# A minibinder against the strands of a BrnT family toxin

A phenylalanine sits among valines, leucines and prolines in the binding site of the target, a bacterial BrnT family toxin. The site is built mostly from strands and loops, and its partner here was a 79-residue minibinder.

Target sequence: MSVVDGFDWDDGNWPKCARHGVTREEIEAALLGEPYVLPDRTGLAGEVRLNAVGRSRDGRHLFIVFTLRQRGGRHLLRPISARYMHAKEIAHYERHQKARRRET

Starting binder: DELKYELTLEEFVELFAPKTIRQAIAVLDYFNIYLKLVKEGKLSPKEIRKLMGNPKEFRKAALAVFKANGYPVDEELFQ

Modelled complex:
């Protein structure tokens, strides 16, 4: 039912979305690897942007902004911005995830 | 005119607060169902908007209406 059918890549987002050597493969792995998702307040009218914290195959934390696109019954992920997370951000994120598990 | 009470996608996403990609996709699908049922007169946007201050009750009410109208819902996905 809720299945990712692929990614929406074009000149409008690639390679512009990636910072400091983040690869397309790392972005795709992070988004397919069950990332933690948050809404992003900066979305355009009729479009919602989401933030994701995910991991590359090498275990690096990525922070990815993306949108969902729907084409002919297919759900595509469209990355907008992707970067590696800094150590301080990772520590904050891990504390948040631990607290969230205890309160559910 | 009930269309002025129609929720935006942003408001809908805030009410469901998805935490996973699977949840985010489901929210988009549910928003499309919401819009369709509003257009068909099978869901009152004015009445359901009254639940915006209580997201859990909003989700429960929305999904109940979707299910009653023959749409598949995953009641466990947001609990």
């Amino acid at each position: 039912m809720s299945v990712v059918d692929g990614f929406d890549w074009d000149d409008g987002n690639w390679p512009k979305c990636a910072r400091h050597g983040v690869t397309r493969e790392e972005i795709e792995a992070a988004l397919l690897g069950e990332p933690y998702v948050l809404p992003d307040r900066t979305g355009l009218a009729g479009e919602v942007r989401l933030n994701a914290v995910g991991r590359s195959r090498d275990g690096r934390h990525l922070f990815i902004v993306f949108t969902l696109r729907q084409r002919g019954g297919r759900h595509l992920l469209r990355p907008i911005s992707a970067r590696y997370m800094h150590a301080k951000e990772i520590a904050h994120y891990e504390r948040h995830q631990k607290a969230r598990r205890r309160e559910t | 005119d009930e269309l002025k009470y129609e929720l935006t996608l942003e408001e809908f996403v805030e009410l469901f607060a998805p935490k996973t990609i699977r949840q985010a996709i489901a929210v988009l699908d549910y928003f499309n169902i919401y819009l369709k049922l509003v257009k068909e007169g099978k869901l009152s946007p004015k009445e359901i908007r009254k639940l915006m201050g209580n997201p859990k009750e909003f989700r429960k009410a929305a999904l109940a209406v979707f299910k009653a109208n023959g749409y598949p819902v995953d009641e466990e996905l947001f609990q």

All structures and effects were computed, and none was measured by experiment. Each trial mutated the best design so far, called the parent, and was compared with it.

## Helix 2 and its flanks

Trial 1 combined R22K and L35K, and on this prediction binding would be about the same. Both positions lay in binder helix 2. Lysine 22 kept the positive charge and rested against target S2, which the arginine had only grazed, while position 35 made no lasting contact in either form. Binder E14 gained a salt bridge to target R41 and binder I25 reached target V3, without evident benefit, so the parent stayed.

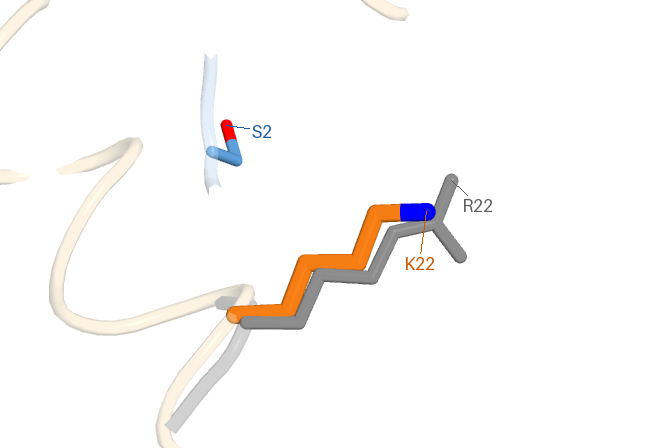
R22K beside target S2, with the old side chain in gray, the new one in orange and the target residue in blue. Dashes in these pictures mark polar contacts in a single prediction; the description keeps to bonds found in a majority of the models.

With K19I, R22K and A24L in trial 2, the binder was predicted to bind far less readily. In the parent, loop residue K19 lay against target Y36 and shared a backbone hydrogen bond with target V37, while A24 just brushed target L50 and L68. The variant could not be placed reliably. Since R22K had been tolerated, suspicion fell on the branched isoleucine or the larger leucine.

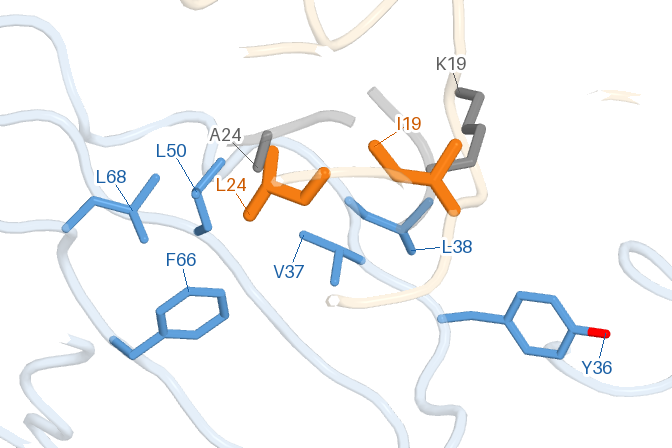
K19I and A24L with target Y36, V37, L50 and L68.

The binder bearing K19M, I25V and P72K, in trial 3, underperformed the parent in the model. Methionine 19 kept the backbone bond but leaned on target V37 instead of Y36. Valine 25 held target L68 and H75, exchanging S2 and V4 for V3, and binder position 72 stayed off the interface. Binder D29 also lost its hydrogen bond to target H75, a possible cost that could not be assigned to one mutation.

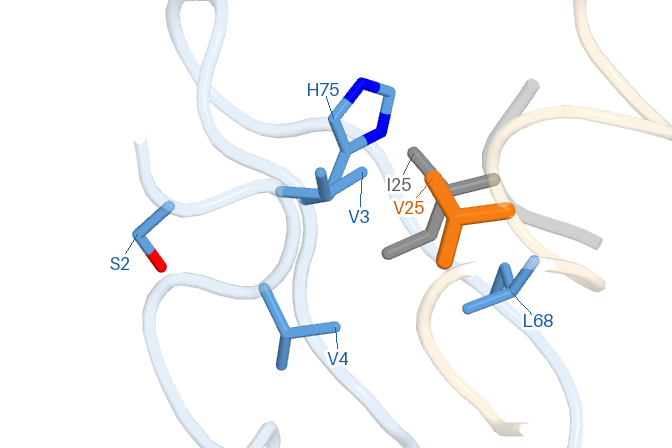
I25V among target S2, V3, V4, L68 and H75.

Trial 4 tested L9A, and the computed verdict was neutral for binding. This helix 1 position touched target V48 as either leucine or alanine, suggesting that the extra carbons contributed little here. The parent was retained.

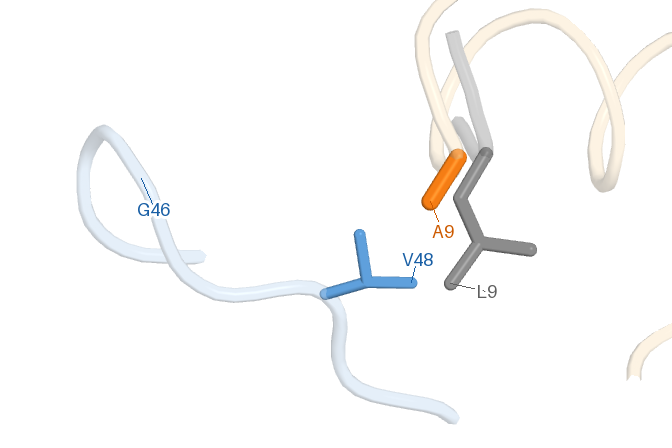
L9A near target G46 and V48.

## The start of helix 2 and the hydrophobic patch

In silico, I21F in trial 5 should lower affinity sharply. Binder I21 had nestled against target P35, V37 and F66, whereas the variant had no dependable binding pose. Phenylalanine is also hydrophobic, so the likely problem was fitting a broad, rigid ring where a compact branched chain had been.

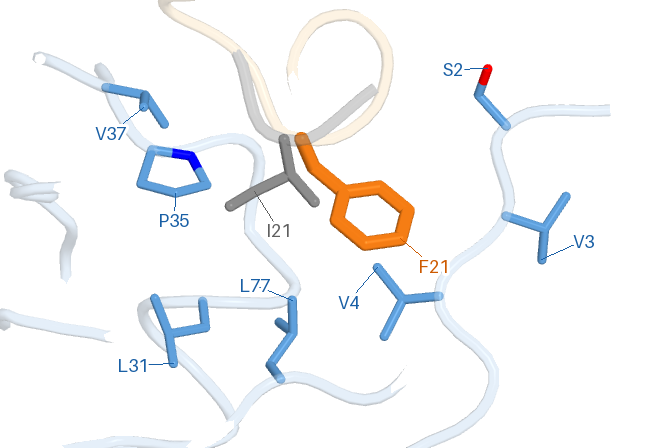
I21F laid onto the parent's pose, near target L31, P35, V37 and L77.

Trial 6 introduced K19R, R22Y and I25N, which on this prediction would weaken binding. Arginine 19 kept the lysine's contacts and added target L38, and tyrosine 22 lay against target M1 and S2. Asparagine 25, however, lost target V4 and L68. Withdrawing a hydrocarbon side chain from these nonpolar partners was a plausible cause, though it was not tested alone.

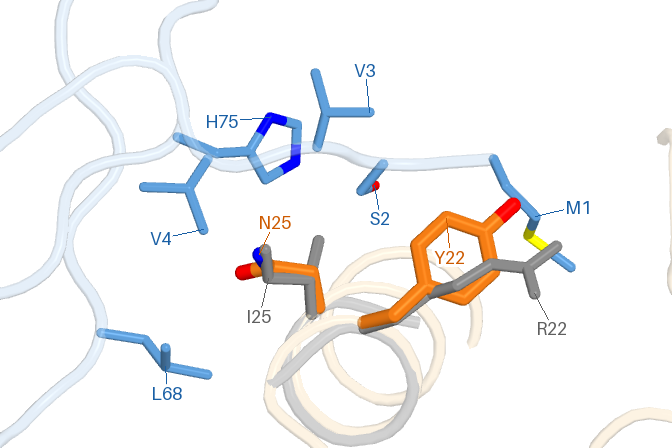
I25N and R22Y with target M1, S2, V4, L68 and H75.

Carrying I21E and A26T in trial 7, the binder was expected to bind far less readily. No trustworthy complex emerged. Binder A26 had only skimmed target S2, while I21 had been surrounded by nonpolar groups. Burying a carboxylate there would strip away its water with little compensation, making I21E the likelier cause.

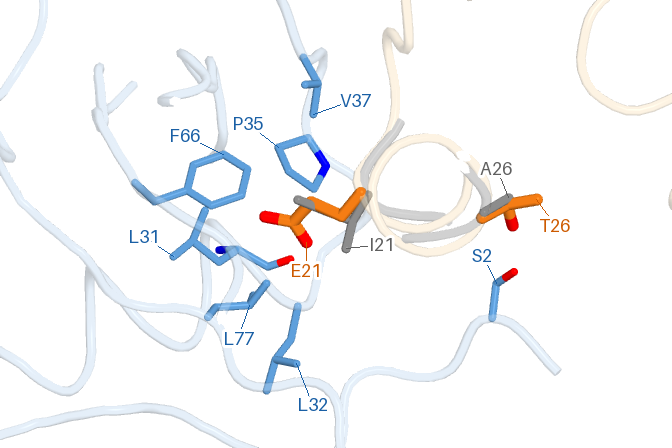
I21E and A26T laid onto the parent's pose, with target S2, P35, V37 and F66.

In trial 8, the binder bearing I21L, A24L and N32D fell far below the parent in the calculation. The mutations moved a branch at 21, added bulk at 24 and put a charge where binder N32 had hydrogen-bonded to target Q70. Without a credible pose, there were no new contacts to help tell their effects apart.

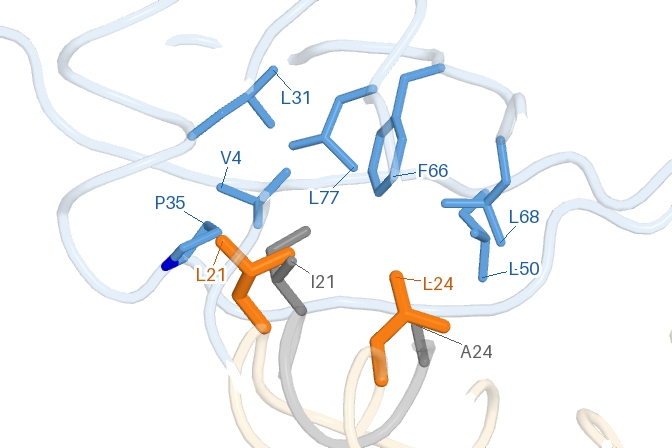
I21L and A24L among target P35, L50, F66, L68 and L77.

Trial 9 tested A24I alone, and the computed verdict was strongly destabilizing for binding. Alanine had scarcely reached target L50 and L68, yet isoleucine left the binder with no well-defined placement. Isoleucine branches right beside the backbone and may have held the helix off the target's strands. A light contact does not necessarily mean spare room.

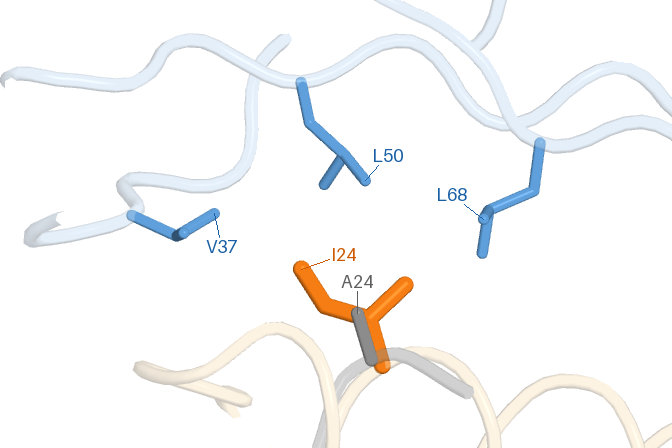
A24I facing target V37, L50 and L68.

In silico, V13W, I25Q and P72M in trial 10 should greatly lower affinity. Binder V13 had rested on target P39, I25 had met a largely nonpolar surface including target V4 and L68, and P72 had no persistent contact. The variant's pose was uncertain, so either the tryptophan's bulk or the glutamine's polarity could have been responsible.

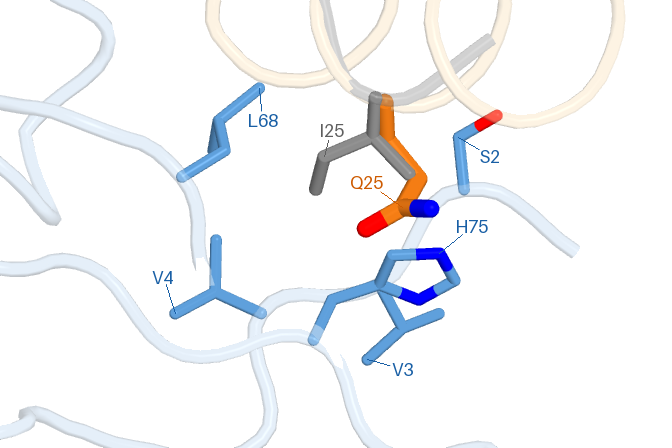
I25Q laid onto the parent's pose, beside target V3, V4, L68 and H75.

Trial 11 made R22E, which on this prediction would leave binding much as it was. Glutamate, like arginine, only grazed target S2. Tolerance of a full charge reversal suggested that charge mattered little at this peripheral position. The starting design remained the parent.

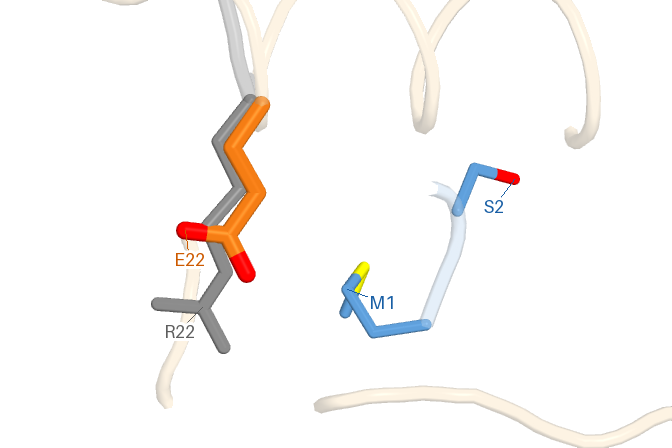
R22E near target M1 and S2.

## The surface around target V48

With A24Y and I25V in trial 12, the binder was predicted to bind more readily, and it became the parent. Tyrosine 24 reached target V37, V48 and L50, while valine 25 kept target S2, L68 and H75. Binder I21 gained target L31, although binder L9 lost target V48 and binder K19 lost its hold on target Y36 and V37. Unlike isoleucine or leucine at 24, a flat ring may have been able to extend along the surface. Neither mutation was isolated, so the credit belonged to the pair.

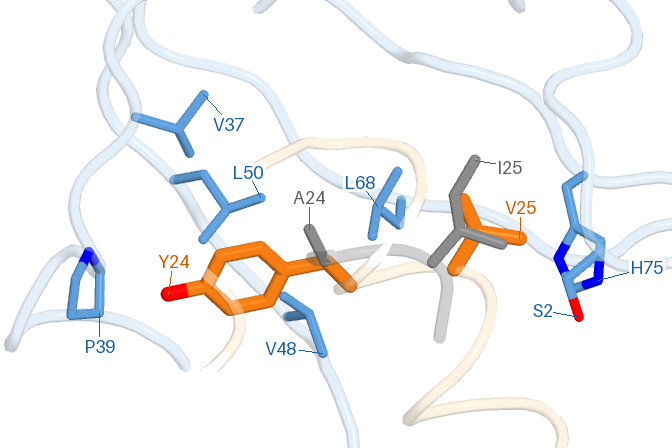
A24Y and I25V with target V37, V48, L50, L68 and H75.

The binder bearing L9A, E10L and Y24A, in trial 13, outperformed this new parent in the model. Restoring alanine 24 surrendered the ring's packing, and the pose shifted to engage more of helix 1. Where leucine 9 had touched target G46, alanine met G46, E47 and V48 and formed a backbone hydrogen bond with target A45. Leucine 10 lay against target R41, whereas the glutamate had lacked a steady partner. Binder V13 and E14 both gained target P39, and V13 also met target V48.

A small residue at 9 may have let the helix approach the target loop, and leucine can pack along an arginine's hydrocarbon stem. Because L9A alone had been neutral, any benefit from it probably depended on context. All three mutations were carried forward, along with V25.

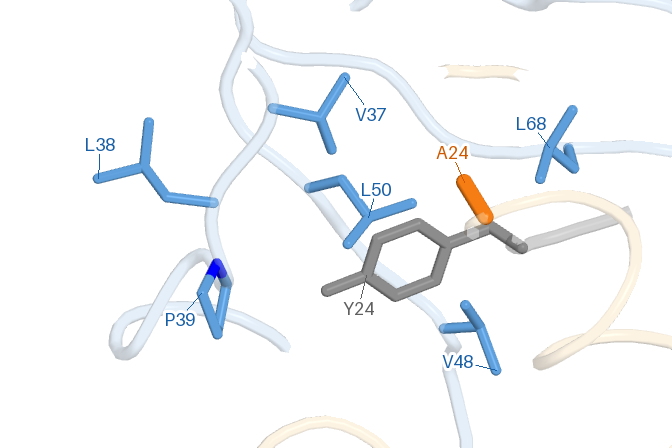
Y24A opposite target V37, P39, V48, L50 and L68.

## The binder's tail and the contact faces of its helices

Trial 14 tested F78Y, and the computed verdict was destabilizing for binding. Neither ring in this terminal binder loop made sustained contact with the target, so the contacts did not explain the loss. Phenylalanine was kept.

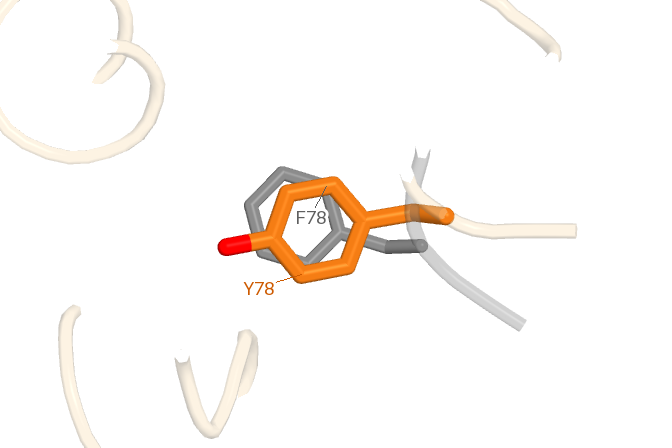
F78Y in the binder, with no target residue close enough to draw.

In silico, L28N in trial 15 should raise affinity, and it was adopted into the parent. Asparagine at this helix 2 position touched target V48 and L68, just as leucine had. Meanwhile, contact with target G46 passed from binder A9 to binder F31. The helix may have settled slightly differently, but no new hydrogen bond accounted for the amide's advantage.

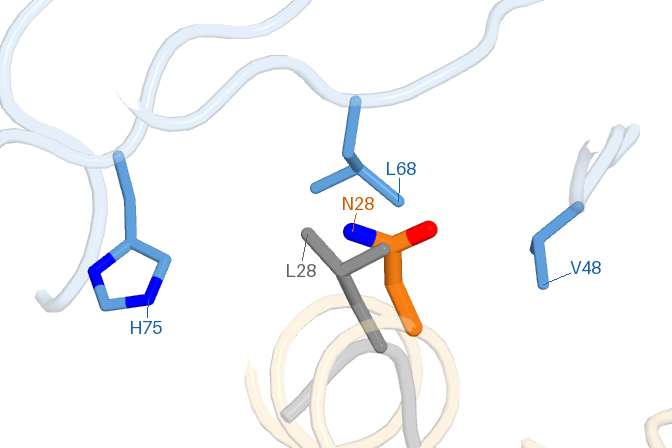
L28N beside target V48, L68 and H75.

Given L10R, E14N and I21Y in trial 16, the binder was expected to bind far less readily. Arginine 10 still touched target R41, bringing like charges together, and asparagine 14 nearly lost target P39. Tyrosine 21 kept the isoleucine's partners and hydrogen-bonded to the backbone of target L31, but the bonds from binder K19 to target V37 and binder D29 to target H75 disappeared. As with I21F, an oversized ring was a reasonable suspect, though the other mutations could have contributed. None was kept.

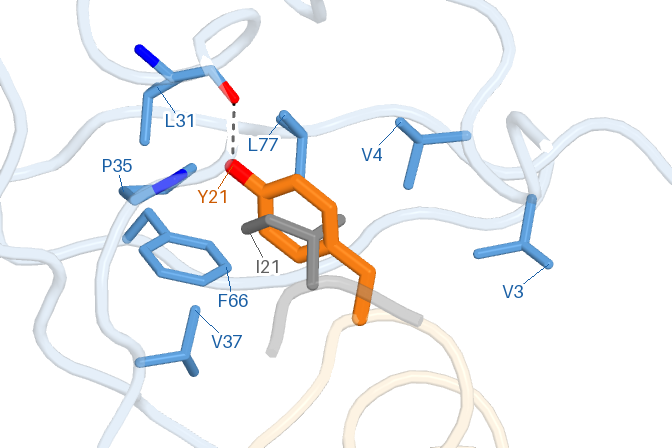
I21Y among target L31, P35, V37, F66 and L77.

Trial 17 made N28Y, and on this prediction binding would be essentially unchanged. Tyrosine retained target V48 and L68, added R69, Q70 and H75, and hydrogen-bonded to the target backbone at Q70. The cost of desolvating and ordering these groups may have offset the extra contacts. Asparagine stayed.

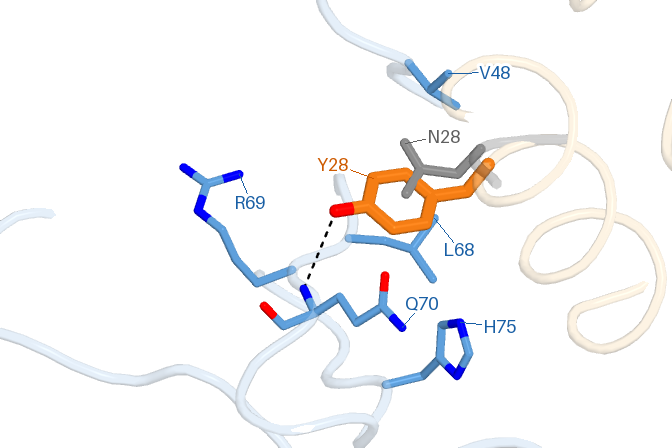
N28Y with target V48, L68, R69, Q70 and H75.

## The interface as a whole

The best design was that of trial 15. It differed from the start by L9A, E10L, I25V and L28N, and was predicted to bind far better.

Final binder: DELKYELTALEFVELFAPKTIRQAVAVNDYFNIYLKLVKEGKLSPKEIRKLMGNPKEFRKAALAVFKANGYPVDEELFQ

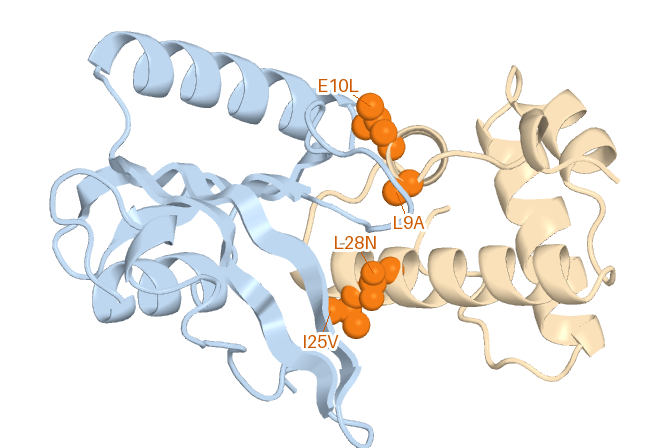
The whole final complex, with the target in pale blue, the binder in pale orange and side chains that differ from the start as orange spheres.

The predictions favored isoleucine at binder position 21, seated against target P35, V37, F66 and L77, and a compact nonpolar residue at 25 against target L68 and H75. Hydrogen bonds from the binder's K19 backbone to target V37 and from binder D29 to target H75 flanked this core. On helix 1, the preferred combination was a small residue at 9 beside target E47 and V48, leucine at 10 against target R41 and valine at 13 on target P39. Asparagine or tyrosine suited binder position 28, while 22 accepted either charge.

The predictions disfavored every variant that replaced binder I21 or put a polar amide at 25, although most of these carried other mutations too. They also disfavored tyrosine at 78, away from the interface. At binder position 24, they allowed tyrosine alongside V25 but preferred alanine in the best combination, and argued against branched aliphatic bulk.